Client: My target is a MarR family winged helix-turn-helix transcriptional regulator from Gammaproteobacteria: MKKSDNTGGTENSPENEASFDNRDRLYEICLNRSLVLAARKIRTLYEERIKPLKINSSQLSLLFEVKLSRRLDAQHRYPTLSEVACSLDVIVSAVSHACKPLIRDSLIEIIADSQDRRIKRIGLTAHGENVLQSALTLLSELNGEIRTVIGDGEFENFMNMTVKICSGELSEKIFTAGYANKQKEDRL

My starting minibinder is: MTLAERLKKNYSKEELRKMLPDYEAEAADDDDDDDDDGGEEARAERRFLAASLVNEIKQALKMKDQ

A model of the two together, with the target as the first chain:
């Protein structure tokens, strides 16, 4: 007697489909589930490596996005809450919630924009910069260990795949093929 | 808007291509800058940040090709 896990199956689509894992979506479910589980395993390695710094990987991702965004801004401004939320692909309230312990621990501060004080930006404190620097040193070592275990070529192929997915190239090609099948008209 | 999307919006394709070698050089072990202010940790941080920026710029360039 084999049930999918039920309950529902995947979180999202539960009930439309029934039953056993063979409602013909198994291939698509396996890809997404495999990526989710792989990301969780990598997150566990990262969290174990940065444990002495007393931050978790979500907090690290937020600090990192703040620093990257500032580095790429032409005026070197720190990002707004919305910009961080968009970069991390989460809703703004999740960023606000994640910021609270970081403010309490003095890793970040909220800064009013110099030209429009209603805009709030997230800045790193000196302590936040130091913690981020230490974390990135540890994770640089860990990434080297991962490359050694997986093999440089396989690691590089995997990272290229993530660029295709994150850039939207995969989605664009799938969408374009769907339009070509149904048709593609110039709406001139 | 993700960071790669901000780069796509804020910089032309040629500007992004011109930025890329500078960040690639920082990401490689090029050495030394003498910014040894934090010593090895500061250098490791700069290399890691630069590598991540290279990845974001490459994503932005692929978005412009779409």
């Amino acid at each position: 007697m084999k049930k999918s896990d039920n309950t529902g199956g995947t979180e999202n689509s539960p009930e439309n489909e029934a039953s056993f894992d063979n409602r013909d979506r198994l291939y698509e479910i396996c890809l997404n589930r495999s990526l989710v589980l792989a990301a969780r395993k990598i997150r566990t390695l990262y969290e174990e490596r940065i444990k002495p710094l007393k931050i978790n990987s979500s907090q690290l991702s937020l600090l990192f996005e703040v620093k990257l965004s500032r580095r790429l801004d032409a005026q070197h401004r720190y990002p707004t809450l919305s910009e961080v939320a968009c970069s991390l692909d989460v809703i703004v309230s999740a960023v606000s919630h994640a910021c609270k312990p970081l403010i309490r621990d003095s890793l970040i501060e909220i800064i009013a924009d110099s030209q429009d004080r209603r805009i709030k930006r997230i800045g790193l404190t000196a302590h936040g910069e130091n913690v981020l620097q230490s974390a990135l040193t540890l994770l640089s070592e860990l990434n080297g260990e991962i490359r050694t275990v997986i093999g440089d070529g396989e690691f590089e192929n995997f990272m290229n795949m993530t660029v295709k997915i994150c850039s939207g190239e995969l989605s664009e090609k799938i969408f374009t093929a769907g339009y070509a099948n149904k048709q593609k008209e110039d709406r001139l | 808007m993700t960071l790669a999307e901000r780069l796509k919006k804020n910089y032309s394709k040629e500007e992004l291509r011109k930025m890329l070698p500078d960040y690639e050089a920082e990401a490689a072990d090029d050495d030394d800058d003498d910014d040894d202010d934090g010593g090895e940790e500061a250098r490791a941080e700069r290399r890691f940040l630069a590598a991540s920026l290279v990845n974001e710029i490459k994503q932005a360039l692929k978005m412009k090709d779409q």

Where does it sit?

Consultant: On a mostly helical surface. The binder's third helix crosses a hydrophobic patch around target Phe64, Leu68 and Leu136 and reaches target Val163 and Ser167, while its first helix lies against target Leu72. All structures here are modelled, so every effect on binding is a prediction, not a measurement.

Client: What happens with binder leucine 7 to glutamate plus phenylalanine 48 to glutamate?

Consultant: The mutant is predicted to bind worse. Binder Leu7 normally touches target Leu72, and binder Phe48 nestles among target Phe64, Leu136, Leu139 and Ser140. Charges probably suit these greasy surfaces poorly, but the new pose is uncertain and neither substitution can be blamed alone.

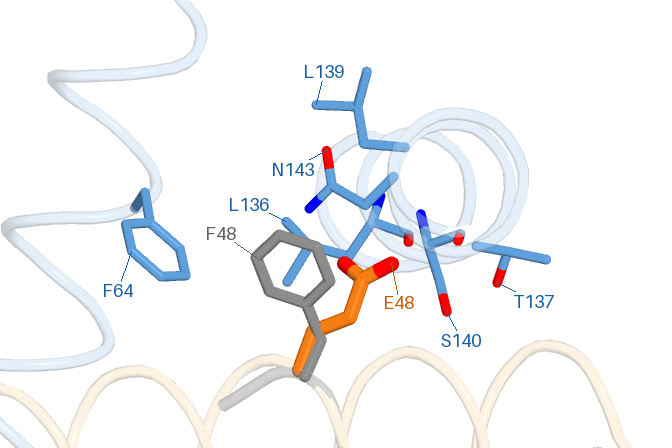
Phenylalanine 48 to glutamate, overlaid on the earlier pose, with the old side chain gray, the new one orange and target residues including Phe64 and Leu136 blue. Dashes in these pictures mark polar contacts in a single prediction; the text counts only contacts that most of the models share.

Client: And glutamine 66 to arginine?

Consultant: Predicted binding is about the same. The binder's terminal glutamine hydrogen-bonds to the backbone of target Ser167. The mutant cannot be placed reliably, so what arginine does is unclear.

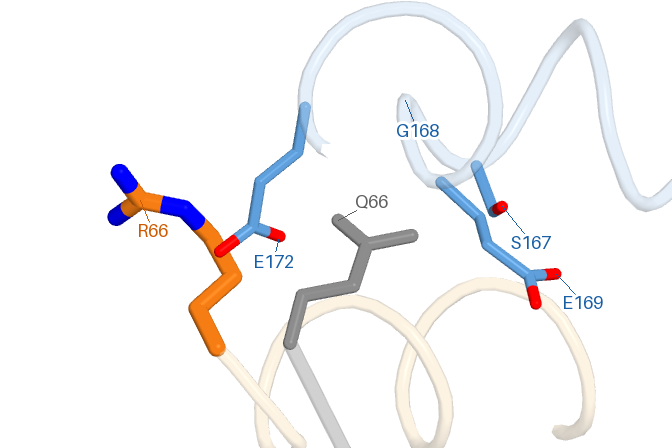
Glutamine 66 to arginine, near target Ser167, Glu169 and Glu172.

Client: At the other end, methionine 1 to asparagine?

Consultant: The model sees little difference. Methionine only grazes target Glu83, Cys86 and Ser87, and asparagine finds no lasting partner.

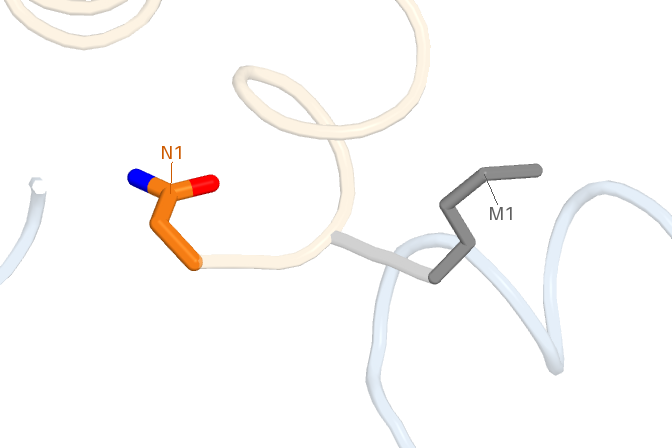
Methionine 1 to asparagine, with the old binder overlaid on the new pose and no target residue close enough to draw.

Client: What about glutamate 41 to methionine?

Consultant: There is no clear predicted change. This third-helix glutamate rests against target Gln133 and Thr137; methionine's contacts remain uncertain.

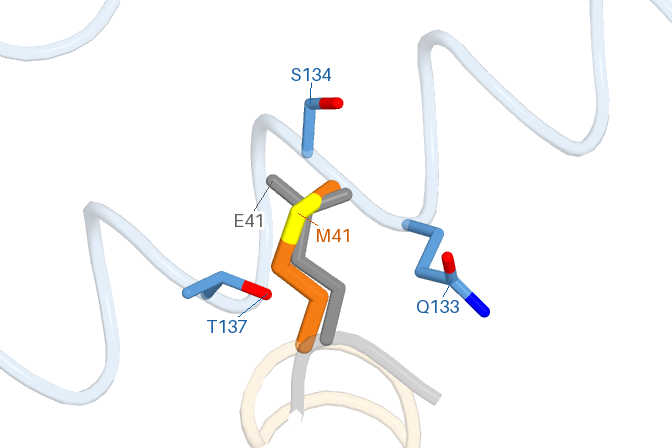
Glutamate 41 to methionine, beside target Gln133 and Thr137.

Client: Lysine 62 to isoleucine?

Consultant: That is a predicted gain, and the mutant becomes the parent sequence. Near the third helix's end, lysine touches target Val163 and forms a salt bridge with target Glu169. Isoleucine instead lies against target Lys164, Ser167 and Glu169, and binder Gln59 also reaches that serine. A compact, less flexible side chain may repay the lost charge pair.

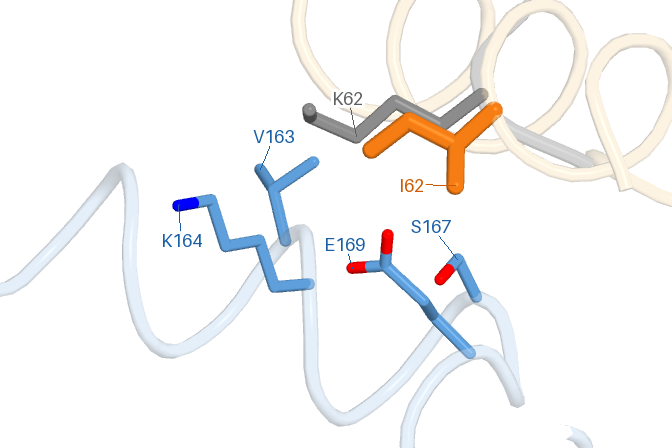
Lysine 62 to isoleucine, among target Val163, Lys164, Ser167 and Glu169.

Client: How does glutamate 45 to histidine fare?

Consultant: It is less likely to bind, by the model. This third-helix glutamate pairs with target Lys67 and hydrogen-bonds to target Gln133. Losing those interactions could explain it, though there is no trustworthy mutant pose to check.

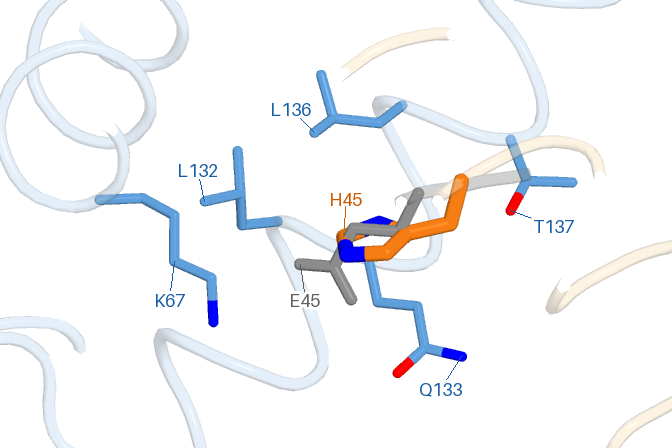
Glutamate 45 to histidine, near target Lys67 and Gln133.

Client: And glutamate 41 to histidine?

Consultant: The prediction holds level. Histidine keeps the contacts with target Gln133 and Thr137, suggesting they need no negative charge.

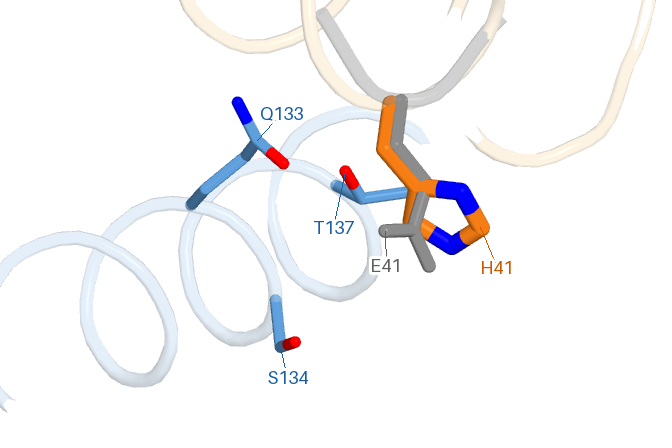
Glutamate 41 to histidine, beside target Gln133 and Thr137.

Client: In the first helix, leucine 3 to glycine?

Consultant: Predicted binding hardly moves. Leucine contacts target Leu68, Ser69 and Leu72, whereas glycine merely brushes target Leu72 and Ser87. The contacts don't explain why this is tolerated.

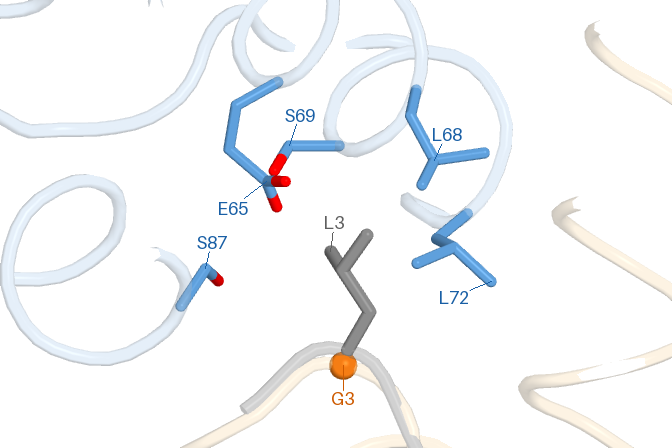
Leucine 3 to glycine, near target Leu68, Ser69 and Leu72.

Client: What of leucine 49 to isoleucine with serine 52 to glycine?

Consultant: The modelled interface improves, and both join the parent sequence. Midway along the third helix, isoleucine keeps leucine's contacts with target Phe64, Lys67 and Leu136 and adds target Leu68. Glycine largely gives up serine's contacts with target Phe64 and Leu68. Elsewhere, binder Leu3 gains a backbone hydrogen bond to target Ser87, while binder Glu45 loses its salt bridge. The pair may fit the hydrophobic patch better, but their effects cannot be separated.

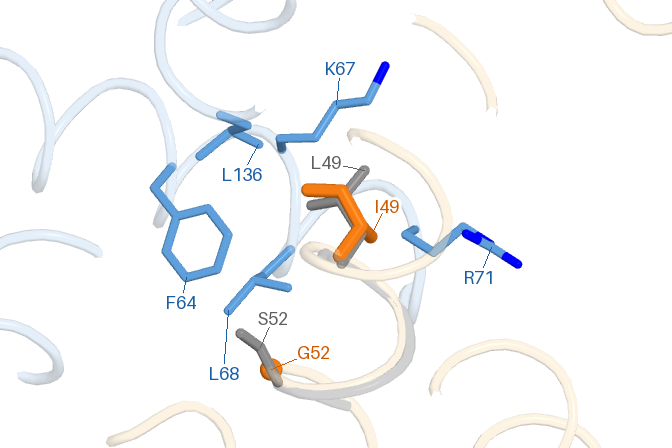
Leucine 49 to isoleucine and serine 52 to glycine, facing target Phe64, Leu68 and Leu136.

Client: Phenylalanine 48 to tryptophan?

Consultant: That gives a predicted loss. The larger ring reaches target Asn143 and hydrogen-bonds to target Ser140 and the backbone of target Leu136, and binder Glu45 regains its salt bridge. However, binder Ala44 loses target Thr137 and binder Ile49 loses target Leu136, so the added bulk may displace its neighbors.

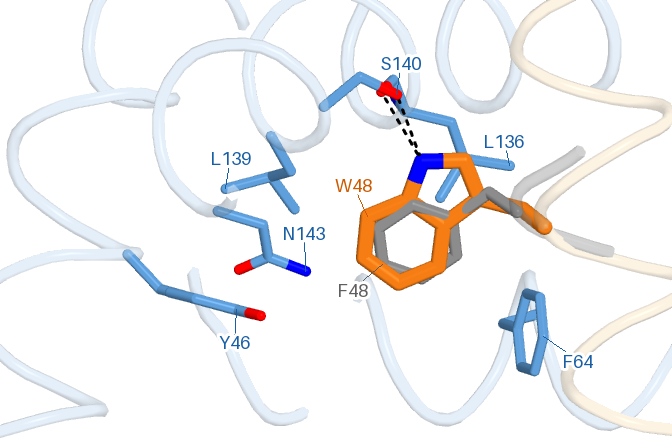
Phenylalanine 48 to tryptophan, among target Phe64, Leu136, Ser140 and Asn143.

Client: How about tyrosine 23 to phenylalanine with isoleucine 62 to asparagine?

Consultant: This mutant is predicted to bind far worse, and its placement is unreliable. Binder Tyr23, in the second helix, only skims target Arg71, while binder Ile62 meets target Lys164, Ser167 and Glu169. Losing that packing is a plausible cause, but the pair doesn't isolate it.

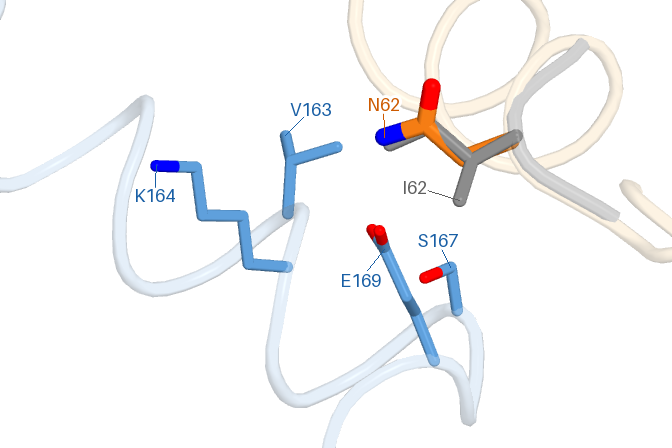
Isoleucine 62 to asparagine, near target Lys164, Ser167 and Glu169.

Client: Arginine 6 to valine with alanine 42 to isoleucine?

Consultant: The modelled interface deteriorates sharply, leaving no dependable pose. Binder Arg6, in the first helix, hydrogen-bonds to target Ser69 and pairs with target Glu83; valine's side chain can do neither. Binder Ala42, in the third, scarcely reaches target Gln133, but isoleucine adds bulk there. Either substitution could contribute.

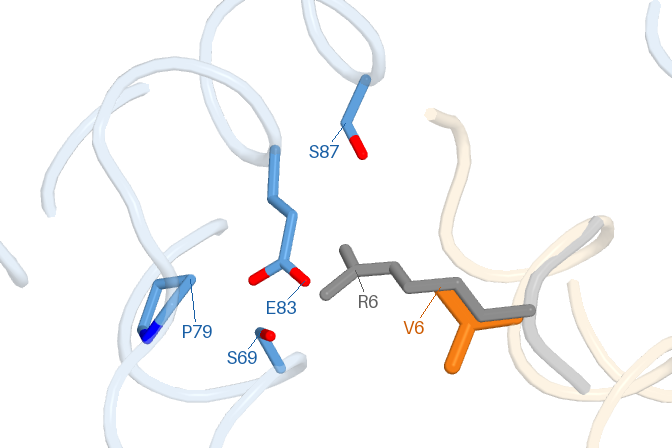
Arginine 6 to valine, overlaid on the earlier pose, near target Ser69 and Glu83.

Client: And leucine 53 to alanine?

Consultant: It brings a large predicted gain and is carried into the parent sequence. This third-helix leucine contacts target Leu68, Arg71 and Leu72; alanine keeps only the last. Binder Tyr23 now settles against target Arg71 and binder Glu45 recovers its salt bridge with target Lys67, although binder Ile49 loses target Leu68. The smaller side chain may give its neighbors room while still favoring a helix.

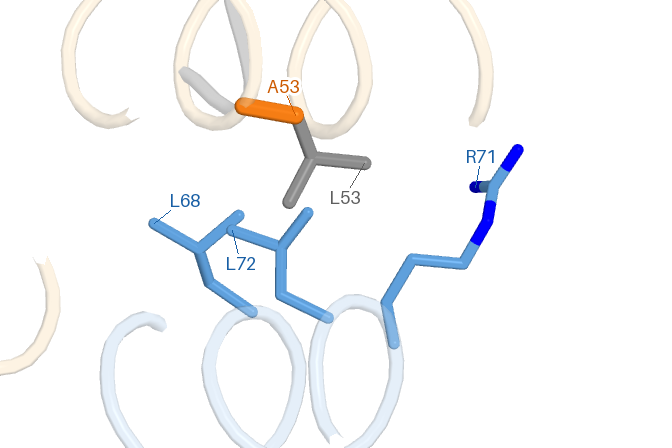
Leucine 53 to alanine, facing target Leu68, Arg71 and Leu72.

Client: On this parent sequence, what does phenylalanine 48 to tryptophan do?

Consultant: It is again predicted to bind worse. Tryptophan makes the same hydrogen bonds as before and also reaches target Tyr46, yet binder Ala44 and Ile49 lose the same contacts. The repeat suggests that phenylalanine's size fits this pocket better.

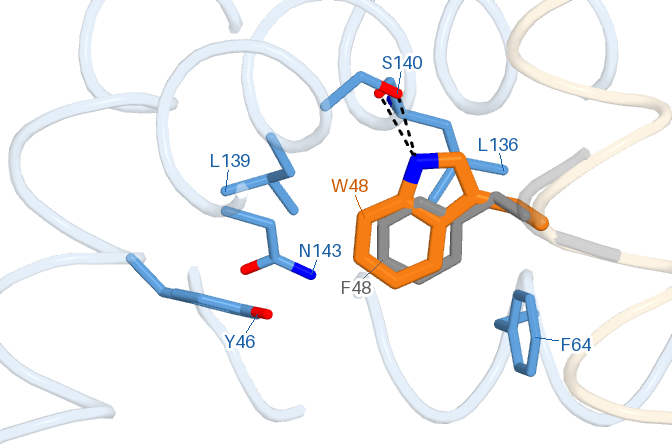
Phenylalanine 48 to tryptophan, among target Tyr46, Phe64, Leu136 and Ser140.

Client: Threonine 2 to asparagine?

Consultant: The model rates it about even. Just before the first helix, threonine touches target Ser87, and asparagine adds target Cys86 without evident benefit.

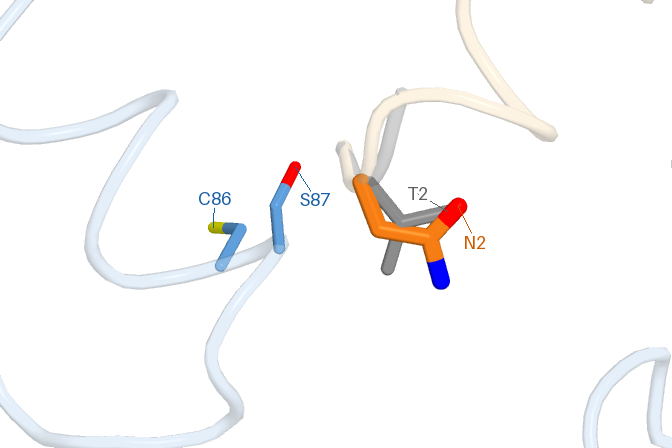
Threonine 2 to asparagine, beside target Cys86 and Ser87.

Client: What about tyrosine 23 to phenylalanine alone?

Consultant: Expected binding is essentially unchanged. Both rings lie against target Arg71 and Leu72, so the hydroxyl seems dispensable. That points toward binder Asn62 in the earlier pair's loss, although the parent sequence now differs.

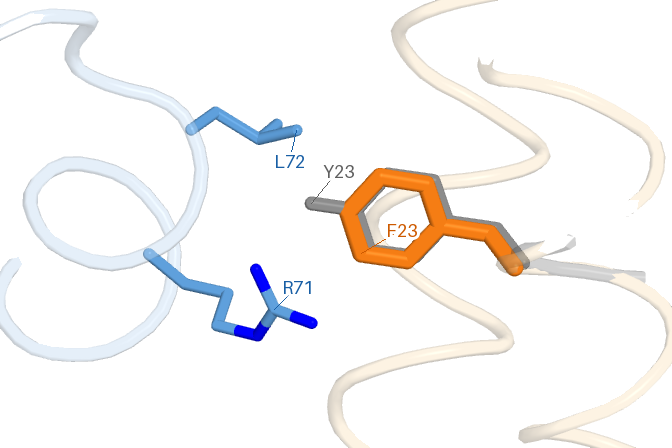
Tyrosine 23 to phenylalanine, beside target Arg71 and Leu72.

Client: And glutamate 41 to proline?

Consultant: Neither gain nor loss is predicted. Proline keeps the contact with target Gln133 and drops target Thr137. It often disrupts helices, but may be tolerated this near the start of one.

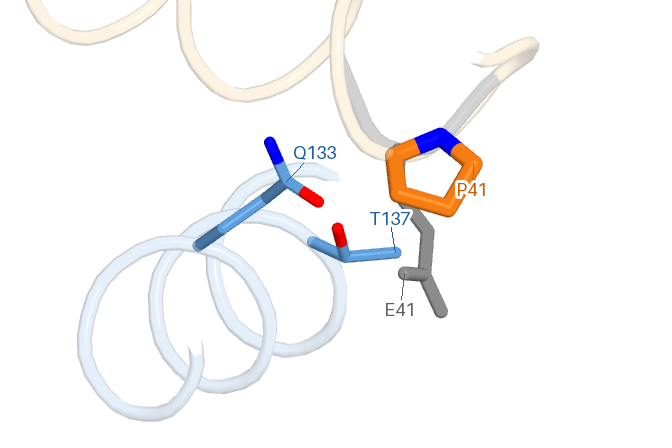
Glutamate 41 to proline, near target Gln133 and Thr137.

Client: Which design comes out best overall?

Consultant: The one carrying leucine 49 to isoleucine, serine 52 to glycine, leucine 53 to alanine and lysine 62 to isoleucine. It has a confidently modelled interface and is predicted to bind far better than the start: MTLAERLKKNYSKEELRKMLPDYEAEAADDDDDDDDDGGEEARAERRFIAAGAVNEIKQALIMKDQ

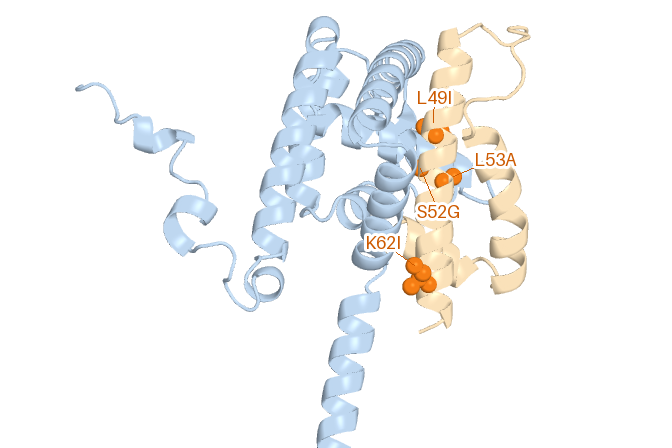
The whole final complex, with the target pale blue, the binder pale orange and side chains that differ from the start as orange spheres.

Client: So what does this target want from a binder?

Consultant: The predictions favor a third helix with carefully sized nonpolar side chains. That means binder Phe48 in the pocket at target Phe64 and Leu136, binder Ile49 and Gly52 together beside it, a small binder Ala53 facing target Leu72, and binder Ile62 against target Lys164 and Ser167. Around these, the best model pairs binder Arg6 with target Glu83, binder Glu45 with target Lys67, and the untested binder Glu26 with target Arg71. Binder positions 1, 2, 3, 41 and 66 tolerate the substitutions tried, and position 23 accepts either aromatic ring.

The predictions argue against tryptophan at binder position 48, histidine at 45 and leucine's bulk at 53. With less certainty, because they come from paired substitutions, they also discourage charge at 7 and 48, asparagine at 62 and removing the arginine at 6.